# Mutating a nanobody against an archaeal HTH arsR-type protein

The target is an HTH arsR-type domain-containing protein from Archaea.

Target sequence: MEEETNLVKFFGDNPFVRILDSLIDNIGEDYSKKEIQELAGISKASLFSHWAKLEGLNLVKVTRVFGKTKLFTLNTKSQLIKDILKFEARMIEETIPKETISVKA

Starting nanobody, numbered sequentially along the chain: QVQLQESGGGLVQSGGSLRLSCAASRNDSRFVRMGWYRQAPGNQRELVASILSDGRTKYVDSVKGRFTISRDIAENTVYLQMNSLNPEDTAVYYCKGFYEVGNEYNDYWGKGTQVTVSS

A model of the two together, with the target as the first chain:
Amino acid sequence: MEEETNLVKFFGDNPFVRILDSLIDNIGEDYSKKEIQELAGISKASLFSHWAKLEGLNLVKVTRVFGKTKLFTLNTKSQLIKDILKFEARMIEETIPKETISVKA
Amino acid sequence: QVQLQESGGGLVQSGGSLRLSCAASRNDSRFVRMGWYRQAPGNQRELVASILSDGRTKYVDSVKGRFTISRDIAENTVYLQMNSLNPEDTAVYYCKGFYEVGNEYNDYWGKGTQVTVSS
Repeated sequence: MEEETNLVKFFGDNPFVRILDSLIDNIGEDYSKKEIQELAGISKASLFSHWAKLEGLNLVKVTRVFGKTKLFTLNTKSQLIKDILKFEARMIEETIPKETISVKA
Repeated sequence: QVQLQESGGGLVQSGGSLRLSCAASRNDSRFVRMGWYRQAPGNQRELVASILSDGRTKYVDSVKGRFTISRDIAENTVYLQMNSLNPEDTAVYYCKGFYEVGNEYNDYWGKGTQVTVSS
């Protein structure tokens, strides 16, 4: 049983949020659109219908190109992305339960 | 700037264990995601395990149940406990951290540490 991420809890479980959540979960990695579809667990149609919005809001950027395949990553230079990341950090801080599990060597 | 330093690699017999450490420089940075990657000769570098700032972990299927990623936030250190090692685990292991420093986000890689598992 996996707990929902804070983005899904706050904004709902829909394809656009799943794409963002997958990219944040894997921040610092780049992926093809097919890989992003697989990470987000959404249909090819859903990915393509939401991709223009991702690009239009400047939330993703191209990192590498292999022939016709482009790899994308979360655009952390975007102020919207910075604000989303800060919002998520605040939600974690506010929604962390009394749970005191800390990882220590 | 964040500097990452791996340690704990070496030569071990099949079935043995190793514990890798990745120490980050002390500064006012906040990690967002840290992970261990490995690269065997002739192969692409692959993610082995990662840990997010909220404590969630992910593992590649081939290491589940054998490897454990953990962190010590106060010491800015991430660990990879590797148990039941087999020769297929032989690789250079790299630590990667994605950090917020000021209002900027950047990747930082360690230099890598060799893990060799003999049969």

Every structure and binding effect described here is a computational prediction, not a measurement.

Mutant 1. Checked in silico, E104D/Y105Q/D107E looks like a large downgrade from the starting nanobody. In the starting CDR3, Glu104 forms a salt bridge with target Lys82, Tyr105 lies against target Thr76, Lys82 and Leu85, and Asp107 grazes target Gly28. The mutant cannot be placed reliably, so there are no new contacts to inspect. Losing the ring while shortening the neighboring acid plausibly undermines the loop's hold, although the three mutations cannot be separated. The starting nanobody remains the parent sequence.

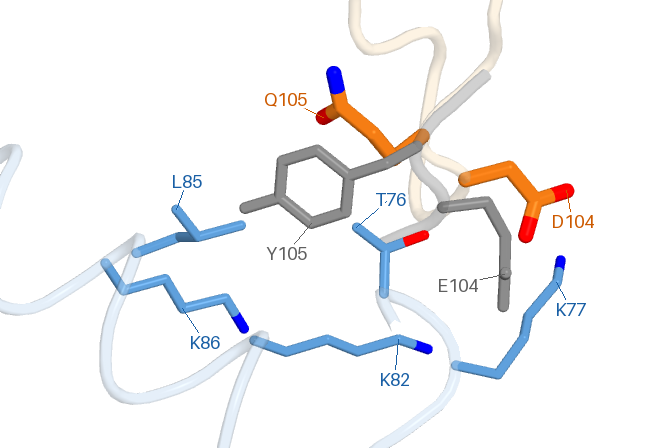
Y105Q and E104D, laid onto the parent's pose near target Thr76, Lys82 and Leu85, with old side chains in gray, new ones in orange and target residues in blue. Each close-up shows one of several predicted models, with close polar atoms joined by dashes; the discussion ignores those that don't recur across predictions.

Mutant 2. The N103D/Y105F/N106D mutant looks like a better binder than the parent sequence in the prediction. Binder Asn103 hydrogen-bonds to target Lys86 and, through its backbone, to Lys82, whereas Asp103 makes a salt bridge with Lys86. The pose shifts, and the ring at 105, now without its hydroxyl, rests on target Lys82, Leu85 and Lys86. Binder position 106 goes from no stable contact to brushing target Lys77. Two extra carboxylates should suit this lysine-rich surface, but no single mutation can take the credit. All three are carried forward.

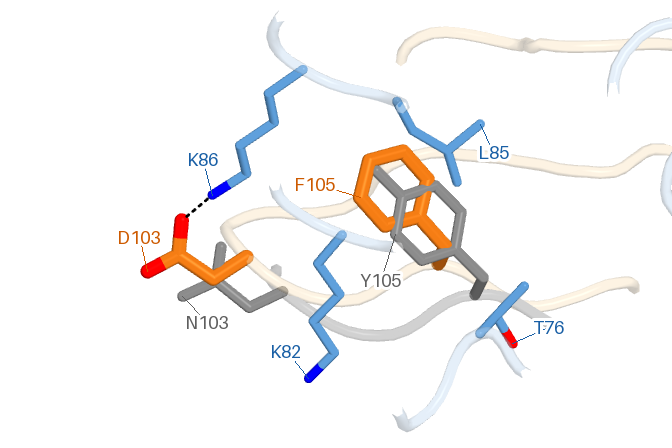
Y105F and N103D beside target Thr76, Lys82, Leu85 and Lys86.

Mutant 3. The F98V/E100L mutant is predicted to lose a great deal of affinity. In the parent's CDR3, Phe98 covers target Ile27, Gly28 and Thr76, while Glu100 only just reaches target Lys86. No dependable pose emerges for the mutant. It shrinks a packing side chain and removes a negative charge near a lysine, and this result alone cannot tell us which matters. The parent sequence stays as it is.

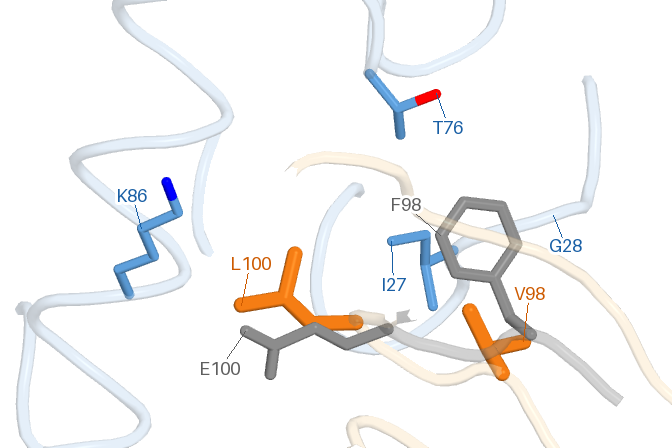
F98V and E100L with target Ile27, Gly28, Thr76 and Lys86.

Mutant 4. S53F/E104W/D107N shows reduced binding in the model. In CDR2, Ser53 skims target Ile92, whereas Phe53 lies along the target helix at Glu88, Ala89 and Ile92. Binder Asn107, unlike the aspartate, sits against target Gly28 and hydrogen-bonds to its backbone. The pose shifts, and binder Lys58 picks up target Asp25. Against these gains, Trp104 finds no lasting partner where Glu104 pairs with target Lys82. That salt bridge may be worth more than all the new contacts, and the mutant is dropped.

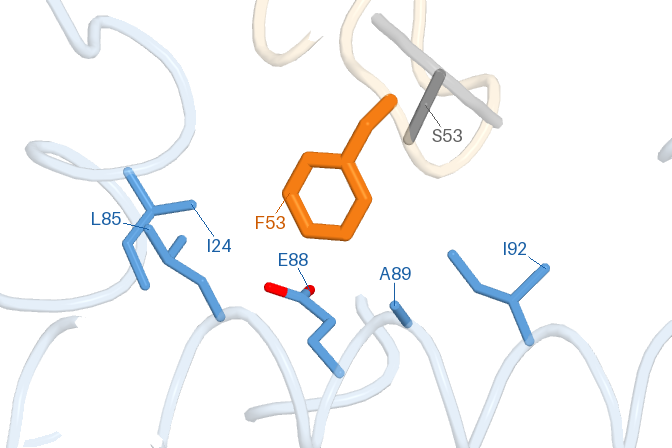
S53F with target Ile24, Leu85, Glu88, Ala89 and Ile92.

Mutant 5. By computation, G55D/F98V looks like an upgrade. Binder Val98 keeps the contact with target Ile27 but gives up Gly28 and Thr76, and binder Phe105 comes off target Lys86. Position 55 in CDR2 has no persistent contact as either glycine or aspartate, so the contacts do not explain the gain. Valine is evidently acceptable at 98 here, which points toward E100L, or its combination with F98V, as the trouble in mutant 3. G55D and F98V join the parent sequence.

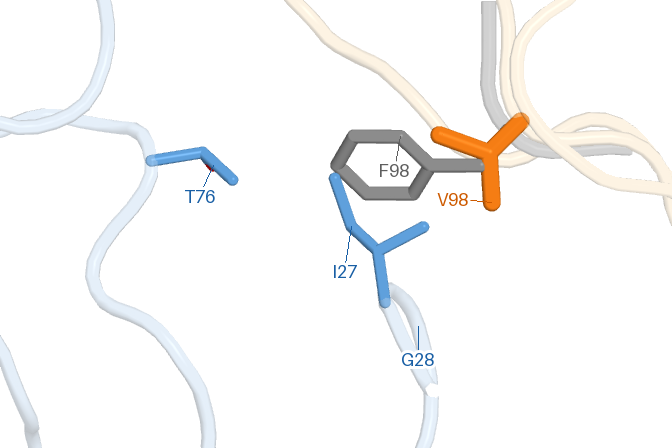
F98V beside target Ile27, Gly28 and Thr76.

Mutant 6. F31M/M34L is modelled as a better binder than the parent sequence. Neither CDR1 position holds a contact with the target, before or after. The differences appear elsewhere: binder Phe105 regains target Lys86, and binder Lys96 loses its salt bridge to target Glu29. Residue 34 typically points into a nanobody's core, so an indirect effect on how the loops sit is possible, though unproven. Both mutations are kept.

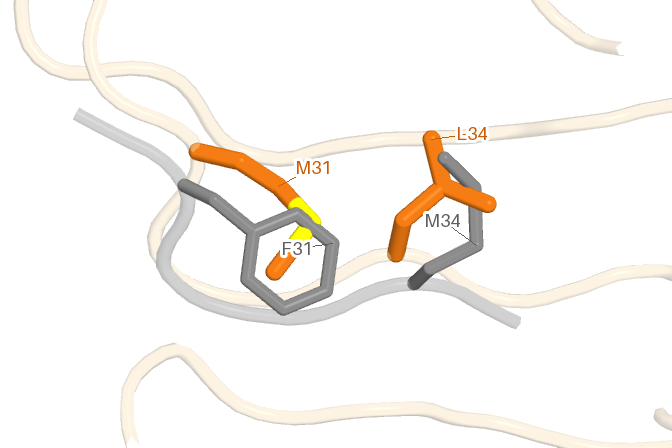
F31M and M34L on the nanobody, with no target residue near enough to be drawn.

Mutant 7. With V32A/G102S/D106E, the computed affinity falls sharply. Locally, little changes. Binder Ala32 still touches target Ile27, Glu106 keeps the salt bridge that Asp106 by now makes with target Lys77, and Ser102 loses only the glycine's glancing contact with target Lys86. However, the pose moves, and binder Phe105 loses its backbone hydrogen bond to target Thr76 along with its packing on Lys82 and Lys86. The likely cost is this unseating of an unmutated residue, perhaps because the loop needs glycine's flexibility at 102. None of the three is retained.

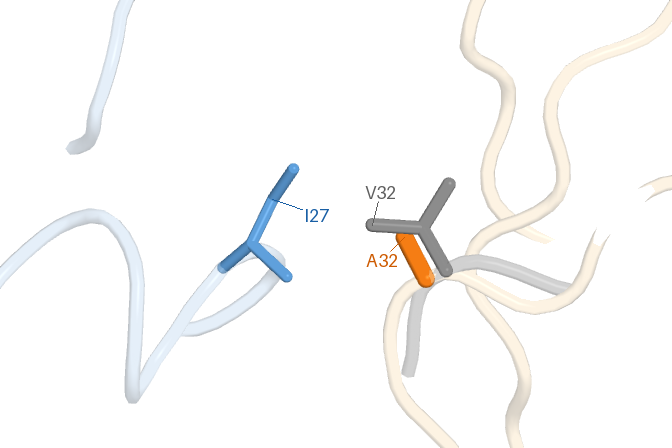
V32A next to target Ile27.

Mutant 8. R33S/D54N/F105Y shows greatly reduced binding in the prediction. Arg33 in CDR1 stretches across target Asn26, Ile27 and Glu29, hydrogen-bonding to the Ile27 backbone and pairing with the Glu29 carboxylate. Serine preserves only the hydrogen bond, and framework Tyr37 also stops packing against target Glu29. Binder Asn54 loses the aspartate's contact with target Ile92. Binder Tyr105 retains most of the ring's packing, but leaves target Lys86 and moves its backbone hydrogen bond from Thr76 to Lys77. New bonds from binder Lys58 to target Asp25 do not compensate. The missing arginine is the leading suspect, and the parent sequence stands.

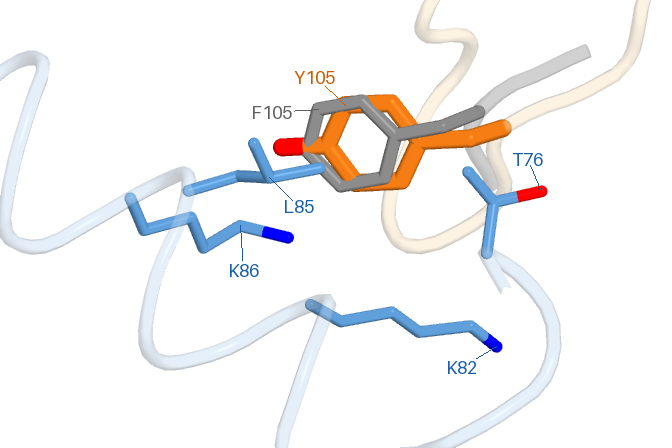
F105Y among target Thr76, Lys82, Leu85 and Lys86.

Mutant 9. In silico, V32T/L52R/S53G comes out as a downgrade. Binder Arg52 keeps the leucine's packing on target Asp25 and adds salt bridges to Asp25 and Glu88, while binder Lys58 also pairs with Asp25. Thr32 meets target Ile27 as the valine does, and Gly53 gives up a marginal contact with target Ile92. The pose shifts, and the new ion pairs may not repay that rearrangement or the cost of stripping water from the charges. The mutant is set aside.

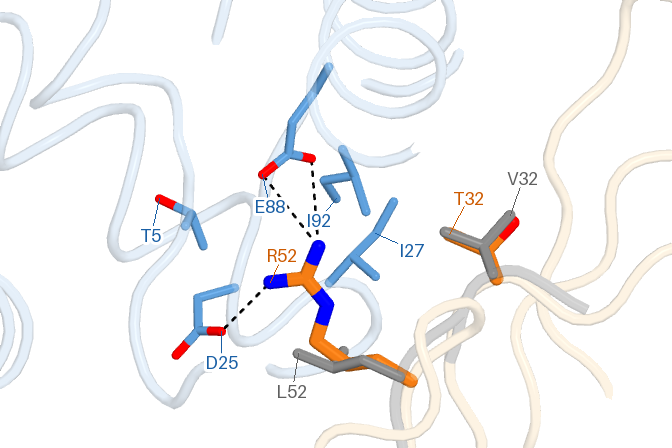
L52R and V32T with target Asp25, Ile27, Glu88 and Ile92.

Mutant 10. D55T/R56H looks like a worse binder than the parent sequence in the model. Arg56 in CDR2 forms a salt bridge with target Asp25. Histidine still touches and hydrogen-bonds to that aspartate, but it is shorter and mostly uncharged at neutral pH, so it is probably a poorer partner. Binder position 55 stays off the target either way, though an indirect effect cannot be excluded. Neither mutation is kept.

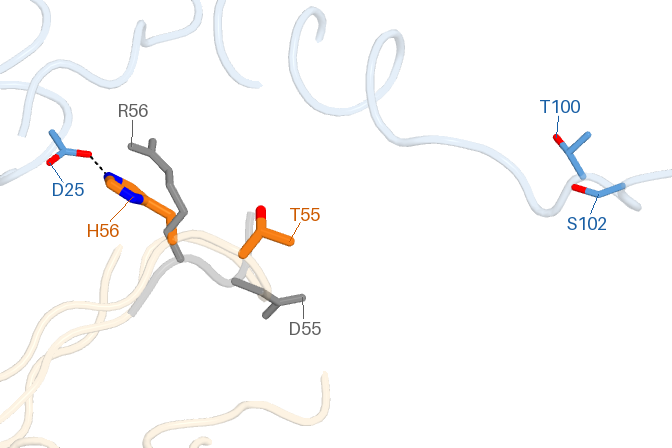
R56H and D55T near target Asp25, Thr100 and Ser102.

Mutant 11. The R33I/D55N mutant is expected to lose affinity. Binder Ile33 offers a hydrophobic contact to target Ile27, but lacks the arginine's hydrogen bond to that backbone, its salt bridge to target Glu29 and its packing on Asn26 and Glu29. Binder Asn55, like the aspartate, has no stable partner. The simplest reading is that this site needs polar chemistry as well as bulk. The parent sequence is unchanged.

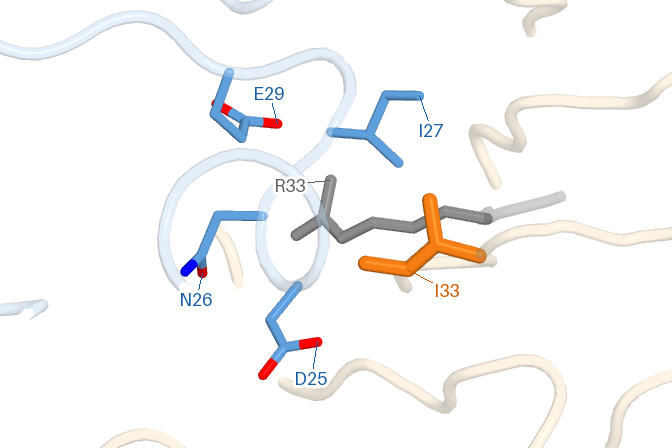
R33I facing target Asp25, Asn26, Ile27 and Glu29.

Mutant 12. R33T/F105K shows much weaker predicted binding. It replaces the binder's two most connected residues, Arg33 on target Asn26, Ile27 and Glu29, and Phe105 on target Thr76, Lys82, Leu85 and Lys86. The modelled complex is too uncertain for new contacts to be read. Threonine is presumably too short to stand in for arginine, and lysine would bring a positive charge to a patch already lined with lysines. The mutant is discarded.

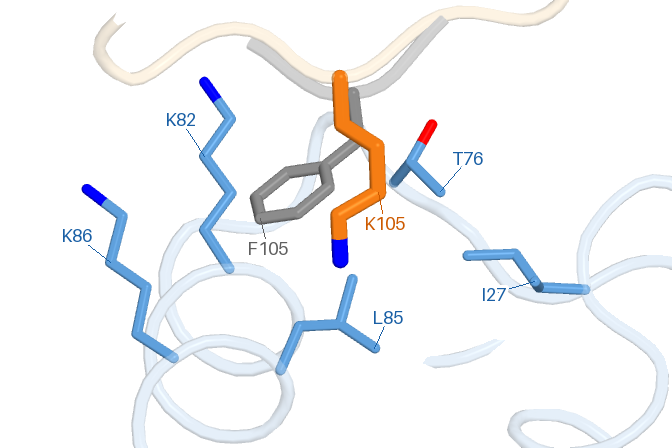
F105K, laid onto the parent's pose, with target Ile27, Thr76, Lys82, Leu85 and Lys86.

Mutant 13. Checked computationally, S53G/D106N looks like a wash. The salt bridge from binder Asp106 to target Lys77 becomes a hydrogen bond from Asn106, and Gly53 loses the serine's faint touch on target Ile92. Unless the two effects cancel, a neutral polar partner seems enough for that lysine. The result also makes S53G a less likely cause of the loss in mutant 9. The parent sequence is retained.

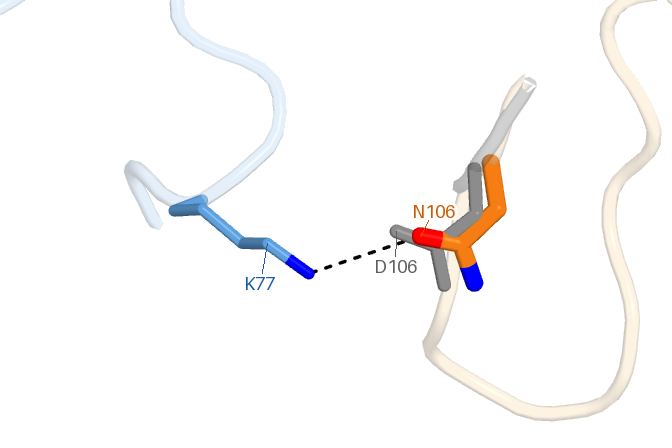
D106N next to target Lys77.

Mutant 14. K58N/F105I is predicted to be a worse binder than the parent sequence. Binder Ile105 keeps the backbone hydrogen bond and packing at target Thr76, but no longer reaches Lys82, Leu85 or Lys86. In CDR2, Asn58 loses only the lysine's slight contact with target Asn26. The larger change is at 105, where a short, branched side chain apparently cannot span the target's loop and helix as the ring does. Neither mutation goes forward.

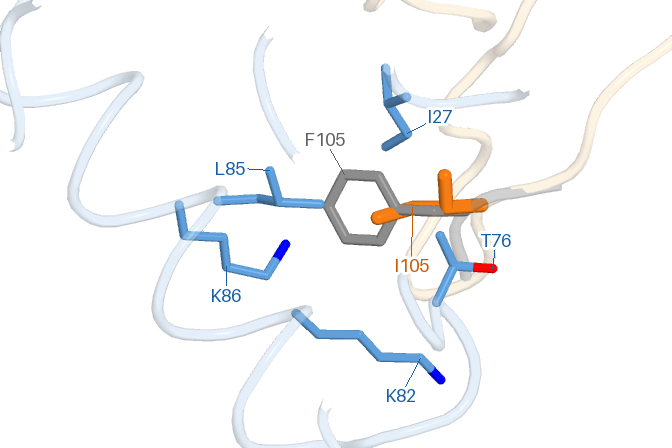
F105I with target Ile27, Thr76, Lys82, Leu85 and Lys86.

Mutant 15. The E100D/F105L mutant loses much of its computed affinity. Binder Leu105 holds on to target Thr76 and Lys82, but misses Leu85 and Lys86, and its backbone hydrogen bond switches to target Lys77. The shorter Asp100 loses the glutamate's light contact with target Lys86. The pose shifts, and binder Glu104 loses a salt bridge that it makes with target Lys77 in the parent. Hydrophobicity alone seems insufficient at 105, although position 100 also changes in mutant 3 and may share the blame. The parent sequence stays.

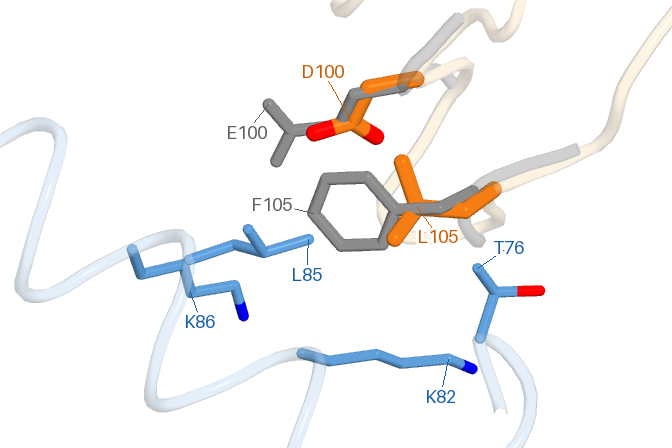
F105L and E100D beside target Thr76, Lys82, Leu85 and Lys86.

Mutant 16. R33K/R56N/D103E shows reduced binding in the calculation. Binder Lys33 keeps the packing on target Ile27 and the hydrogen bond to its backbone, but loses Asn26 and, despite its charge, Glu29. Binder Asn56 lets go of target Asp25. Glu103 reproduces the aspartate's backbone hydrogen bond to target Lys82 and salt bridge to Lys86. The loss therefore probably comes from replacing one or both arginines, whose long side chains and broad guanidinium groups suit carboxylates. These mutations are not adopted.

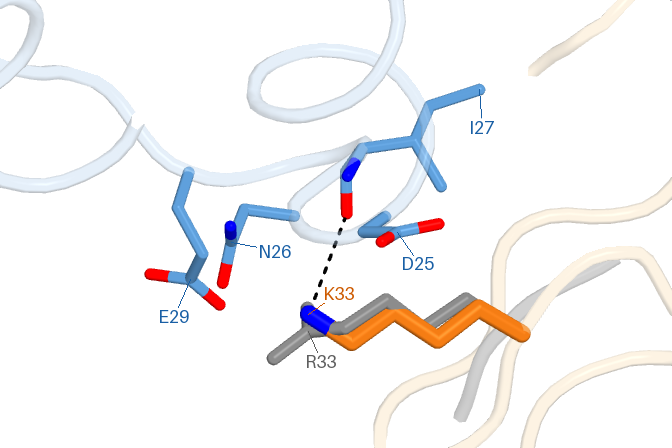
R33K facing target Asp25, Asn26, Ile27 and Glu29.

The best design is mutant 6, which carries F31M/M34L/G55D/F98V/N103D/Y105F/N106D relative to the starting nanobody. It is predicted to bind far better than the start, and its interface is modelled with confidence.

Final sequence: QVQLQESGGGLVQSGGSLRLSCAASRNDSRMVRLGWYRQAPGNQRELVASILSDDRTKYVDSVKGRFTISRDIAENTVYLQMNSLNPEDTAVYYCKGVYEVGDEFDDYWGKGTQVTVSS

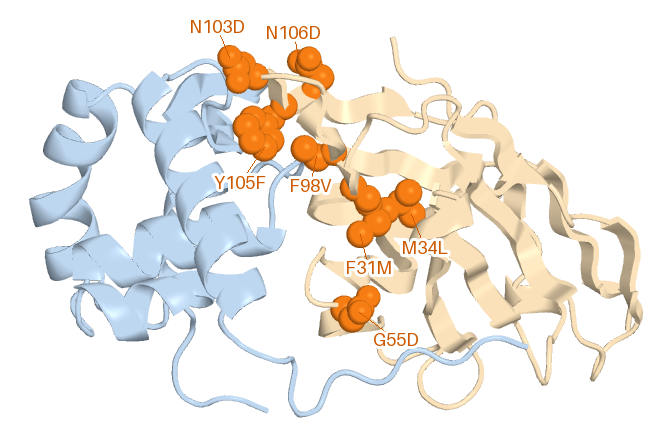
The whole final complex, with the target in pale blue, the nanobody in pale orange and the side chains that differ from the start as orange spheres.

The predictions favor a binder that matches two oppositely charged patches on this target. For the acidic stretch from target Asp25 to Glu29, they favor arginine at binder positions 33 and 56, pairing with Glu29 and Asp25 respectively. Around these, binder Val32 and Val98 meet target Ile27, Leu52 rests on target Asp25, Tyr37 hydrogen-bonds to target Glu29, and Lys96 bonds to the backbone of target Gly28. Binder Asp54 adds a contact with target Ile92.

For the basic patch of target Lys77, Lys82 and Lys86, they favor an acidic CDR3 surrounding a phenylalanine at 105, whose ring reaches from target Thr76 to the helix carrying Leu85. Carboxylates at binder positions 103 and 104 pair with the lysines, while 106 appears to accept either aspartate or asparagine. Binder Met31, Leu34 and Asp55 accompany predicted gains without steady contacts of their own.

The predictions disfavor mutants that replace either arginine, put a non-aromatic residue at 105, or alter binder Glu100, Gly102 or Glu104, although every mutant carries several mutations and these assignments remain inferences. Extra contacts are no guarantee either: the mutants that add packing at 53 or salt bridges at 52 both shift the pose and are predicted to bind less well.